The target is a DUF4352 domain-containing protein from unclassified Spirochaetota.

Target sequence: MSAESEGLTASLTFRDDAGLNREFGNEANPYRTEYNKMQFRRRMVFELTLSNGASQDYRFQLADCELQYGGKTVRATSAFQLIEEWRLMDSSRKMAAQKEPIIKKTLVATQKMVPPGTTLRGLVLFQGNLPAHGLARITIPGIEERSYLQFDYEF

Starting binder sequence: SFTASQLSDEDRFKLYDIAFNMVDLDAAELERFLKENGFSEEQIRYIMDAFAEFKRQLPGAGSPFLAVFFILLPTPEAKQEFVERYREFQ

Structure prediction before any mutation:
Amino acid sequence: MSAESEGLTASLTFRDDAGLNREFGNEANPYRTEYNKMQFRRRMVFELTLSNGASQDYRFQLADCELQYGGKTVRATSAFQLIEEWRLMDSSRKMAAQKEPIIKKTLVATQKMVPPGTTLRGLVLFQGNLPAHGLARITIPGIEERSYLQFDYEF
Amino acid sequence: SFTASQLSDEDRFKLYDIAFNMVDLDAAELERFLKENGFSEEQIRYIMDAFAEFKRQLPGAGSPFLAVFFILLPTPEAKQEFVERYREFQ
Repeated sequence: MSAESEGLTASLTFRDDAGLNREFGNEANPYRTEYNKMQFRRRMVFELTLSNGASQDYRFQLADCELQYGGKTVRATSAFQLIEEWRLMDSSRKMAAQKEPIIKKTLVATQKMVPPGTTLRGLVLFQGNLPAHGLARITIPGIEERSYLQFDYEF
Repeated sequence: SFTASQLSDEDRFKLYDIAFNMVDLDAAELERFLKENGFSEEQIRYIMDAFAEFKRQLPGAGSPFLAVFFILLPTPEAKQEFVERYREFQ
């Protein structure tokens, strides 16, 4: 999936559990979908490539990245949130300790300045009680207010 | 005084469920959900006070999940450690 707005160009590529398990290992993969008593099971991971072809700096803010489905909106999950979620689920703390370095290295930063001519790369995570199938809209803010990059994702 | 450890496991699960249905950190919306889900007046007062503390201490956090996680920490020391971890991460 690709989008362009005001000199920003971006692509989102879905990363499934099998591919992420191969890359990080089944035990260490921090992005795998999990069932638990709180039922926030669905983790949807996208590889972001965002290139700034405009003449001004772009301020990337992860909290403004959204996934919209069926009238609901979920915001992108931060590294801190995901680490704290694993700490909550892991009575021995071994799982969180294995996963934290991977999250810090691969999940896109909460904020990042993207100068002209440079590219931001990283994983973007959305999670929530999402159905098995559907059509989602993902939005990333553009350079100007109320401007955005838009992606239609069928899952 | 009332502490988060006095919330039942069922109440804790309800709070996380509320968090995953919220889009933004809206105090009025949180209070409404608490009333609709049968929380006592004492529980609501504690939760809303802790929510206000979360917003004051972590003004850029923006996550209903993080707010509920903070509310459910059992002691002021645990809450302060959470604040310090968040600030270090930024």

The structures and effects described here come from computer prediction rather than measurement and may not reflect real binding.

## Variant 1

Does making Y16→M and F20→D in the starting binder affect how it binds the target?

Prediction: It seems to: modelled binding improves greatly. Both positions lie in the binder's first helix. Y16 rested against target M38 and L88, whereas M16 only grazes target Q39 and R41. F20 had no steady partner, but D20 forms salt bridges with target R41 and K72, sits against G128 and hydrogen-bonds to the N129 backbone. A carboxylate suits this basic patch and plausibly drives the gain, though neither substitution is tested alone. This variant becomes the baseline, the design against which new variants are compared.

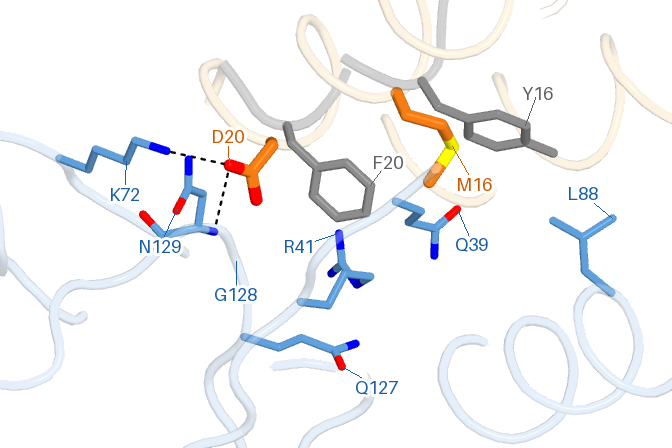
F20→D and Y16→M near target R41, K72, L88 and N129, with old side chains in gray, new ones in orange and target residues in blue. The close-ups each come from a single predicted structure, whose polar contacts are dashed; the text follows the consensus of the predictions, so the two can differ.

## Variant 2

Do F13→I and F69→Y make the binder–target association less stable?

Prediction: Yes, association is expected to become less stable. In helix 1, I13 keeps the contact with target M38 but loses Q39. In helix 4, F69 lay against target E84, E85 and L88; Y69 adds a hydrogen bond to E84 but leaves E85. Binder D20 also loses its links to target K72 and N129. The new hydrogen bond apparently cannot offset the losses, and the baseline stays.

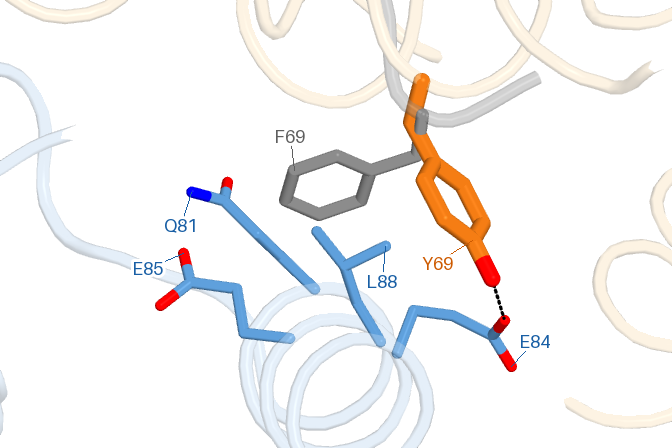
F69→Y with target Q81, E84, E85 and L88.

## Variant 3

Is the variant with F65→D, L66→M, F82→N and R85→Y predicted to bind the target more strongly?

Prediction: No, it is predicted to bind far more weakly, and it cannot be placed reliably on the target. In the baseline, F65 and L66 of helix 4 meet target Q81, while L66 and the helix 5 residues F82 and R85 gather around target F80. Binder R85 also forms a salt bridge with target E84. Losing that bridge and making two aromatic positions polar probably undermines the core, but the blame cannot be divided. The baseline stays.

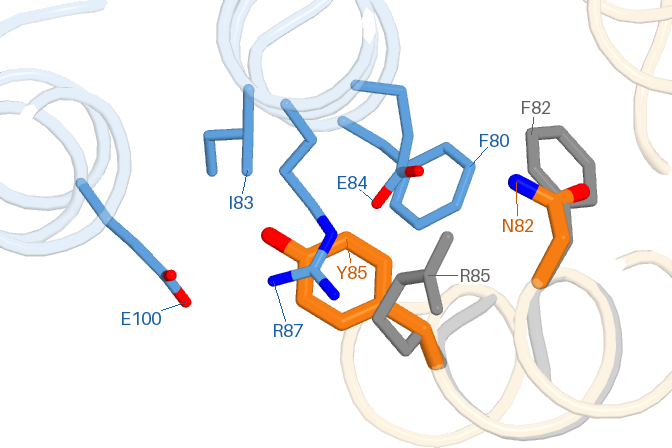
R85→Y and F82→N, with the variant laid onto the earlier design's pose, near target F80, E84 and R87.

## Variant 4

Do F69→R and F89→S change how the binder binds the target?

Prediction: They seem to: modelled binding weakens. Binder R69 gains a salt bridge with target E84 and still reaches L88. In helix 5, however, F89 covered target A79, F80, I83 and K104, and the small S89 reaches only F80. Binder D20 again loses target K72 and N129. Uncovering a largely hydrophobic patch may cost more than the new charge pair returns. Neither substitution is kept.

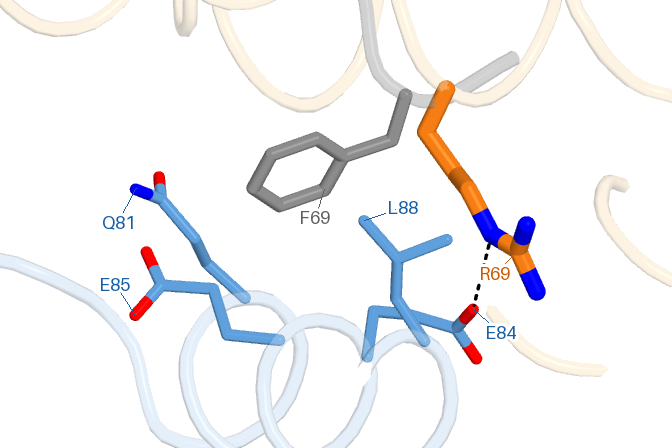
F69→R beside target Q81, E84, E85 and L88.

## Variant 5

Do V23→A, F69→L, R85→N and F89→I destabilize the complex?

Prediction: Yes, the computed association is less stable. In the loop after helix 1, A23 gives up the contacts V23 made with target T73 and R75. Binder L69 keeps target E84 and E85 but not L88, N85 cannot maintain the salt bridge to E84, and I89 retains only F80. Binder D20 also loses several partners. The shorter helix 5 side chains are plausible culprits, although none is isolated. The baseline stays.

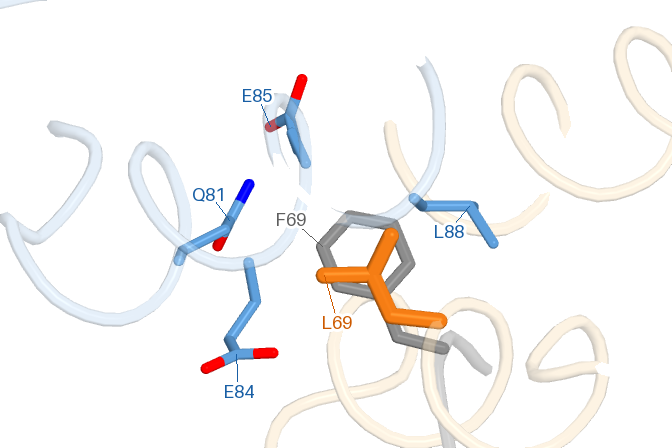
F69→L beside target Q81, E84, E85 and L88.

## Variant 6

Is the V23→S and F65→M variant predicted to bind more strongly?

Prediction: Yes, it is predicted to bind more strongly. Binder S23 only brushes target R75, where V23 lay against both T73 and R75. M65 keeps the contact F65 had with target Q81 but drops R41. The contacts do not explain the gain. Binder D20 even loses its salt bridge to target K72, so that bridge seems dispensable. This variant becomes the baseline.

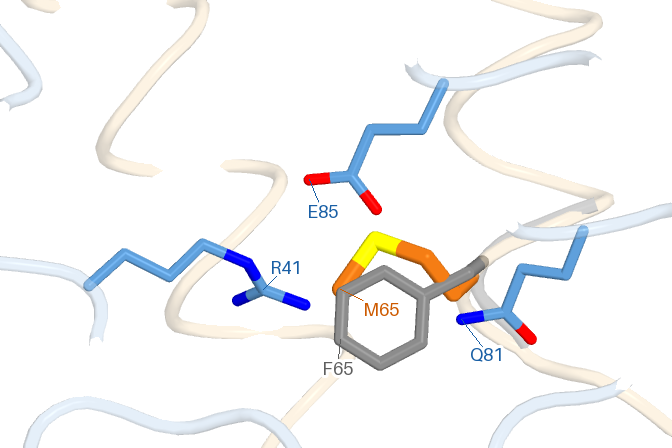
F65→M with target R41, Q81 and E85.

## Variant 7

Do N21→K, S63→E, M65→L and F89→Y affect binding?

Prediction: They seem to: binding is expected to weaken. K21, in helix 1, brings a positive charge close to target K72. In the loop before helix 4, E63 loses the hydrogen bond S63 made with target Q81, although L65 still touches that residue. Binder Y89 keeps target F80 and hydrogen-bonds to T110, but leaves A79, I83 and K104. Repulsion, the lost hydrogen bond and poorer hydrophobic coverage could all contribute. The baseline stays.

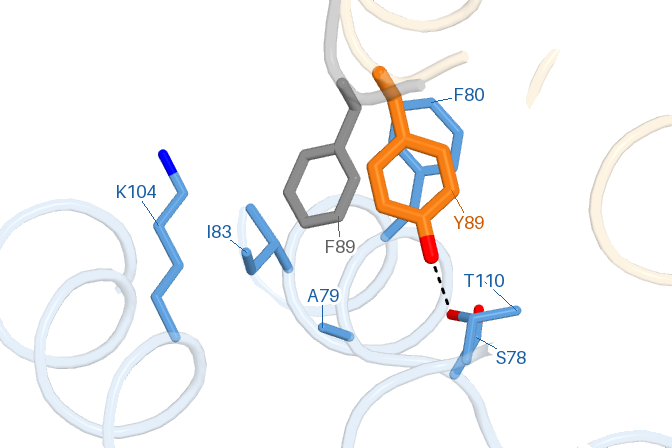
F89→Y among target A79, F80, I83, K104 and T110.

## Variant 8

Do D17→N, G62→D, F69→L and L73→N make the association less stable?

Prediction: No, association is predicted to become more stable. Binder L69 preserves the contacts F69 had with target Q81, E84, E85 and L88. The rest are marginal: N17 in helix 1 grazes target N129 instead of Q39, while loop positions 62 and 73 still just brush target R75 and L88, respectively. These contacts offer no clear explanation. F69→L also appears in the weaker variant 5, so its effect may depend on the accompanying substitutions. All four are carried into the new baseline.

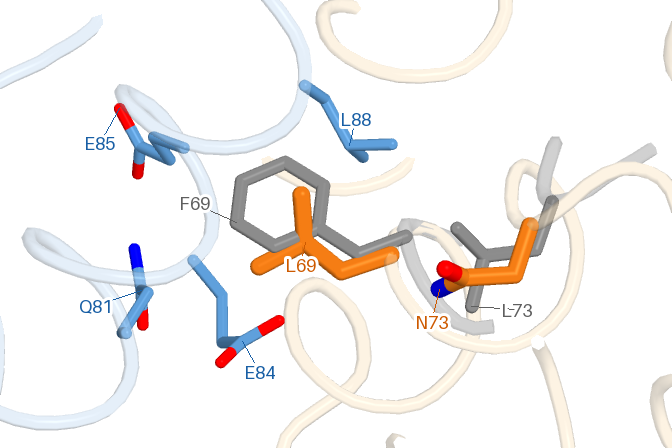
F69→L and L73→N near target Q81, E84, E85 and L88.

## Variant 9

Is the F13→R and S23→V variant predicted to bind more strongly?

Prediction: No, predicted binding is comparable. In this baseline, binder F13 only skims target M38, and R13 merely skims Q39 instead. Restoring valine at binder position 23 does not restore its earlier contacts. Both positions now seem peripheral, and the baseline stays.

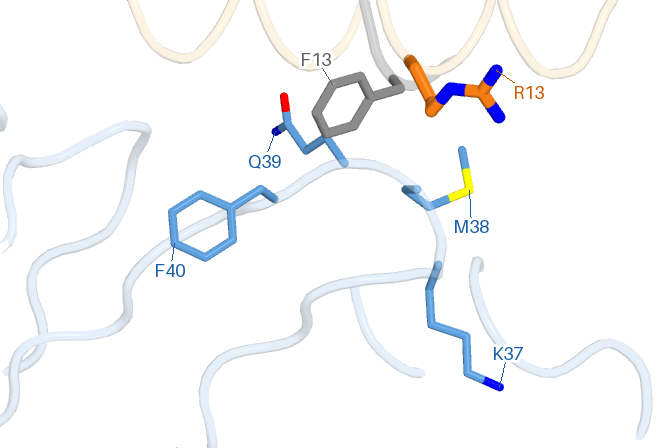
F13→R near target K37, M38, Q39 and F40.

## Variant 10

Does F13→R together with E81→A affect binding?

Prediction: It doesn't appear to in the model. Binder R13 now lies against target M38 and Q39, a fuller contact than F13 makes. Binder position 81, in helix 5, has no steady partner as either glutamate or alanine. The extra contact seems to add little, and neither substitution is kept.

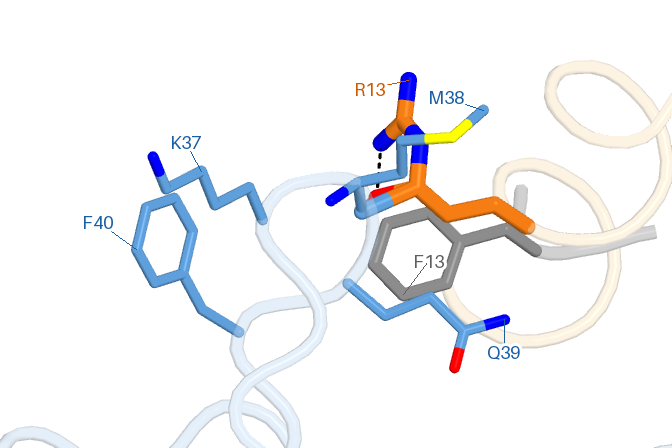
F13→R beside target M38 and Q39.

## Variant 11

Do Q6→N and F13→R make the association less stable?

Prediction: No, computed stability is about the same. Position 6, in the binder's opening loop, makes no lasting target contact before or after. Binder R13 settles against target M38, and binder N21 gains a hydrogen bond to target K72. These additions at the edge apparently matter little, so the baseline stays.

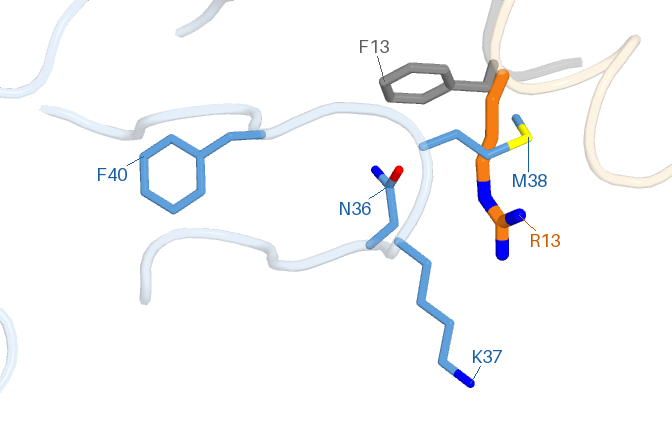
F13→R near target N36, K37, M38 and F40.

## Variant 12

Is the S23→V and M48→Q variant predicted to bind more strongly?

Prediction: No, it appears comparable in the model. Neither binder loop position 23 nor position 48 in helix 3 engages the target steadily, with the old side chain or the new. That probably explains why their polarity can change without consequence. The baseline stays.

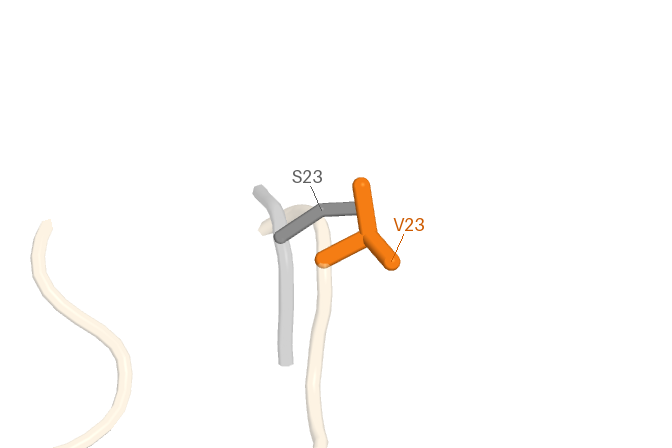
S23→V, with no target residue close enough to be drawn.

## Variant 13

Do F13→R and M22→H affect how the binder binds?

Prediction: They don't appear to change predicted binding. Binder R13 touches target M38 and hydrogen-bonds to the K37 backbone, while binder loop position 22 remains without a steady partner. Arginine's shifting contacts across these variants suggest a flexible side chain with no strongly preferred site. The baseline stays.

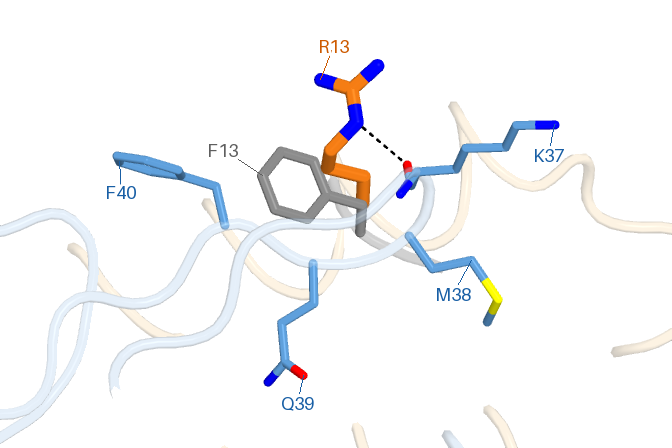
F13→R beside target K37, M38 and Q39.

## Variant 14

Do L69→E, L72→M, F82→M and Y86→H make the association less stable?

Prediction: Yes, association is expected to become far less stable. Binder L69 spanned target Q81, E84, E85 and L88, but E69 keeps only L88, plausibly because the two target glutamates repel it. Also in helix 4, M72 loses the contact L72 had with target L88. In helix 5, M82 and H86 retain their predecessors' partners, including target F80, though they may cover it less well. The charge mismatch is a likely but unisolated cause. The baseline stays.

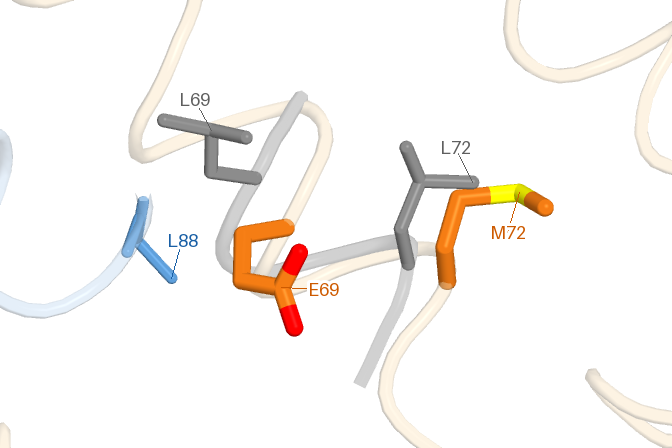
L69→E and L72→M near target L88, with the old binder laid onto the new pose.

## Variant 15

Is the L66→W and R85→Y variant predicted to bind more strongly?

Prediction: No, predicted binding is far weaker. Binder W66 keeps leucine's contacts with target F80 and Q81 and adds a hydrogen bond to Q81. Binder Y85 still touches F80 but cannot form the salt bridge with target E84. Nearby, binder Y86 loses target F80, and binder F89 loses A79 and I83. The bulky tryptophan may push helix 5 aside, and the missing bridge may add to the cost. The baseline stays.

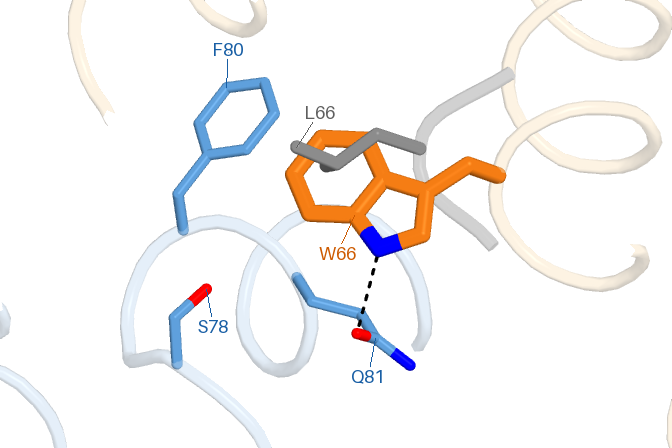
L66→W with target S78, F80 and Q81.

## Variant 16

Do F13→Y and L66→M affect binding?

Prediction: They don't appear to: modelled binding is about the same. Binder Y13 spreads over target N36, M38 and M89, yet added contact here again brings no evident gain. Binder M66 preserves leucine's contacts with target F80 and Q81. A flexible hydrophobic side chain seems to fit, which suggests that L66→M was not the main problem in variant 3. The baseline stays.

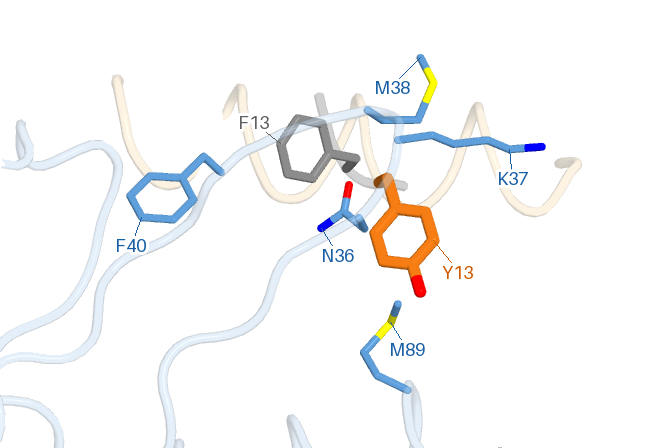
F13→Y beside target N36, M38 and M89.

## Variant 17

Do M65→Q and F89→W make the association less stable?

Prediction: No, predicted stability is about the same. Binder Q65 touches target Q81 as methionine did, so a neutral polar side chain seems acceptable there. Binder W89 covers target A79, F80, I83 and K104 just as phenylalanine does, which serine, isoleucine and tyrosine did not. The baseline stays.

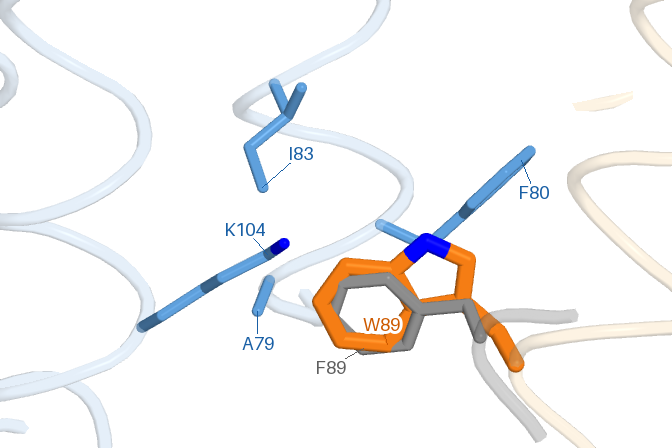
F89→W against target A79, F80, I83 and K104.

## The resulting design

Variant 8 is the best design overall. It carries Y16→M, D17→N, F20→D, V23→S, G62→D, F65→M, F69→L and L73→N. It is predicted to bind far more strongly than the starting binder, and its interface is modelled with confidence.

Final binder sequence: SFTASQLSDEDRFKLMNIADNMSDLDAAELERFLKENGFSEEQIRYIMDAFAEFKRQLPGADSPMLAVLFILNPTPEAKQEFVERYREFQ

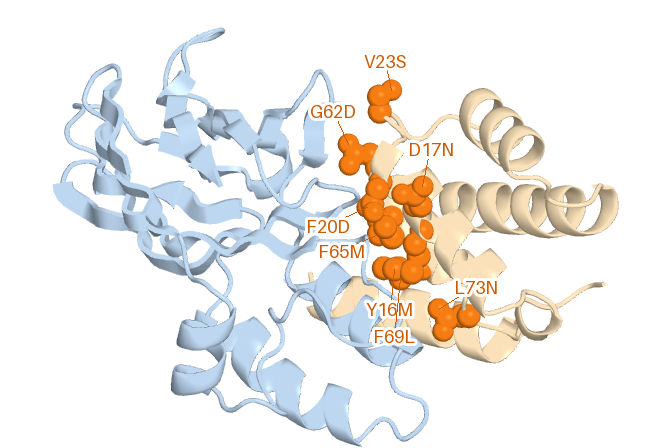
The whole final complex, with the target in pale blue, the binder in pale orange and side chains that differ from the start as orange spheres.

## What this target wants

The predictions favor a mostly hydrophobic surface on binder helices 4 and 5, covering the target's helical stretch from A79 to L88. Binder L66, F82, Y86 and F89 surround target F80. Position 66 suits leucine or methionine, and positions 82 and 86 are safest left as they are. Position 89 suits phenylalanine or tryptophan, which also reach target A79 and I83. Leucines at binder positions 69 and 72 cover target L88, while methionine or glutamine at 65 meets target Q81.

Salt bridges complete the favored interface: binder D20 pairs with target R41, and binder R85 with target E84. Every variant replacing R85 is predicted to bind more weakly, even though this arginine sits near the like-charged target R87.

The predictions disfavor variants with an acid at binder position 69, tryptophan at 66, lysine at 21, or a residue at 89 that uncovers the hydrophobic patch. These warnings are inferences, since each substitution came with others. The changes tried at binder positions 6, 13, 22, 48 and 81 offer no predicted gain, and an added hydrogen bond or salt bridge does not appear to make up for lost coverage of the core.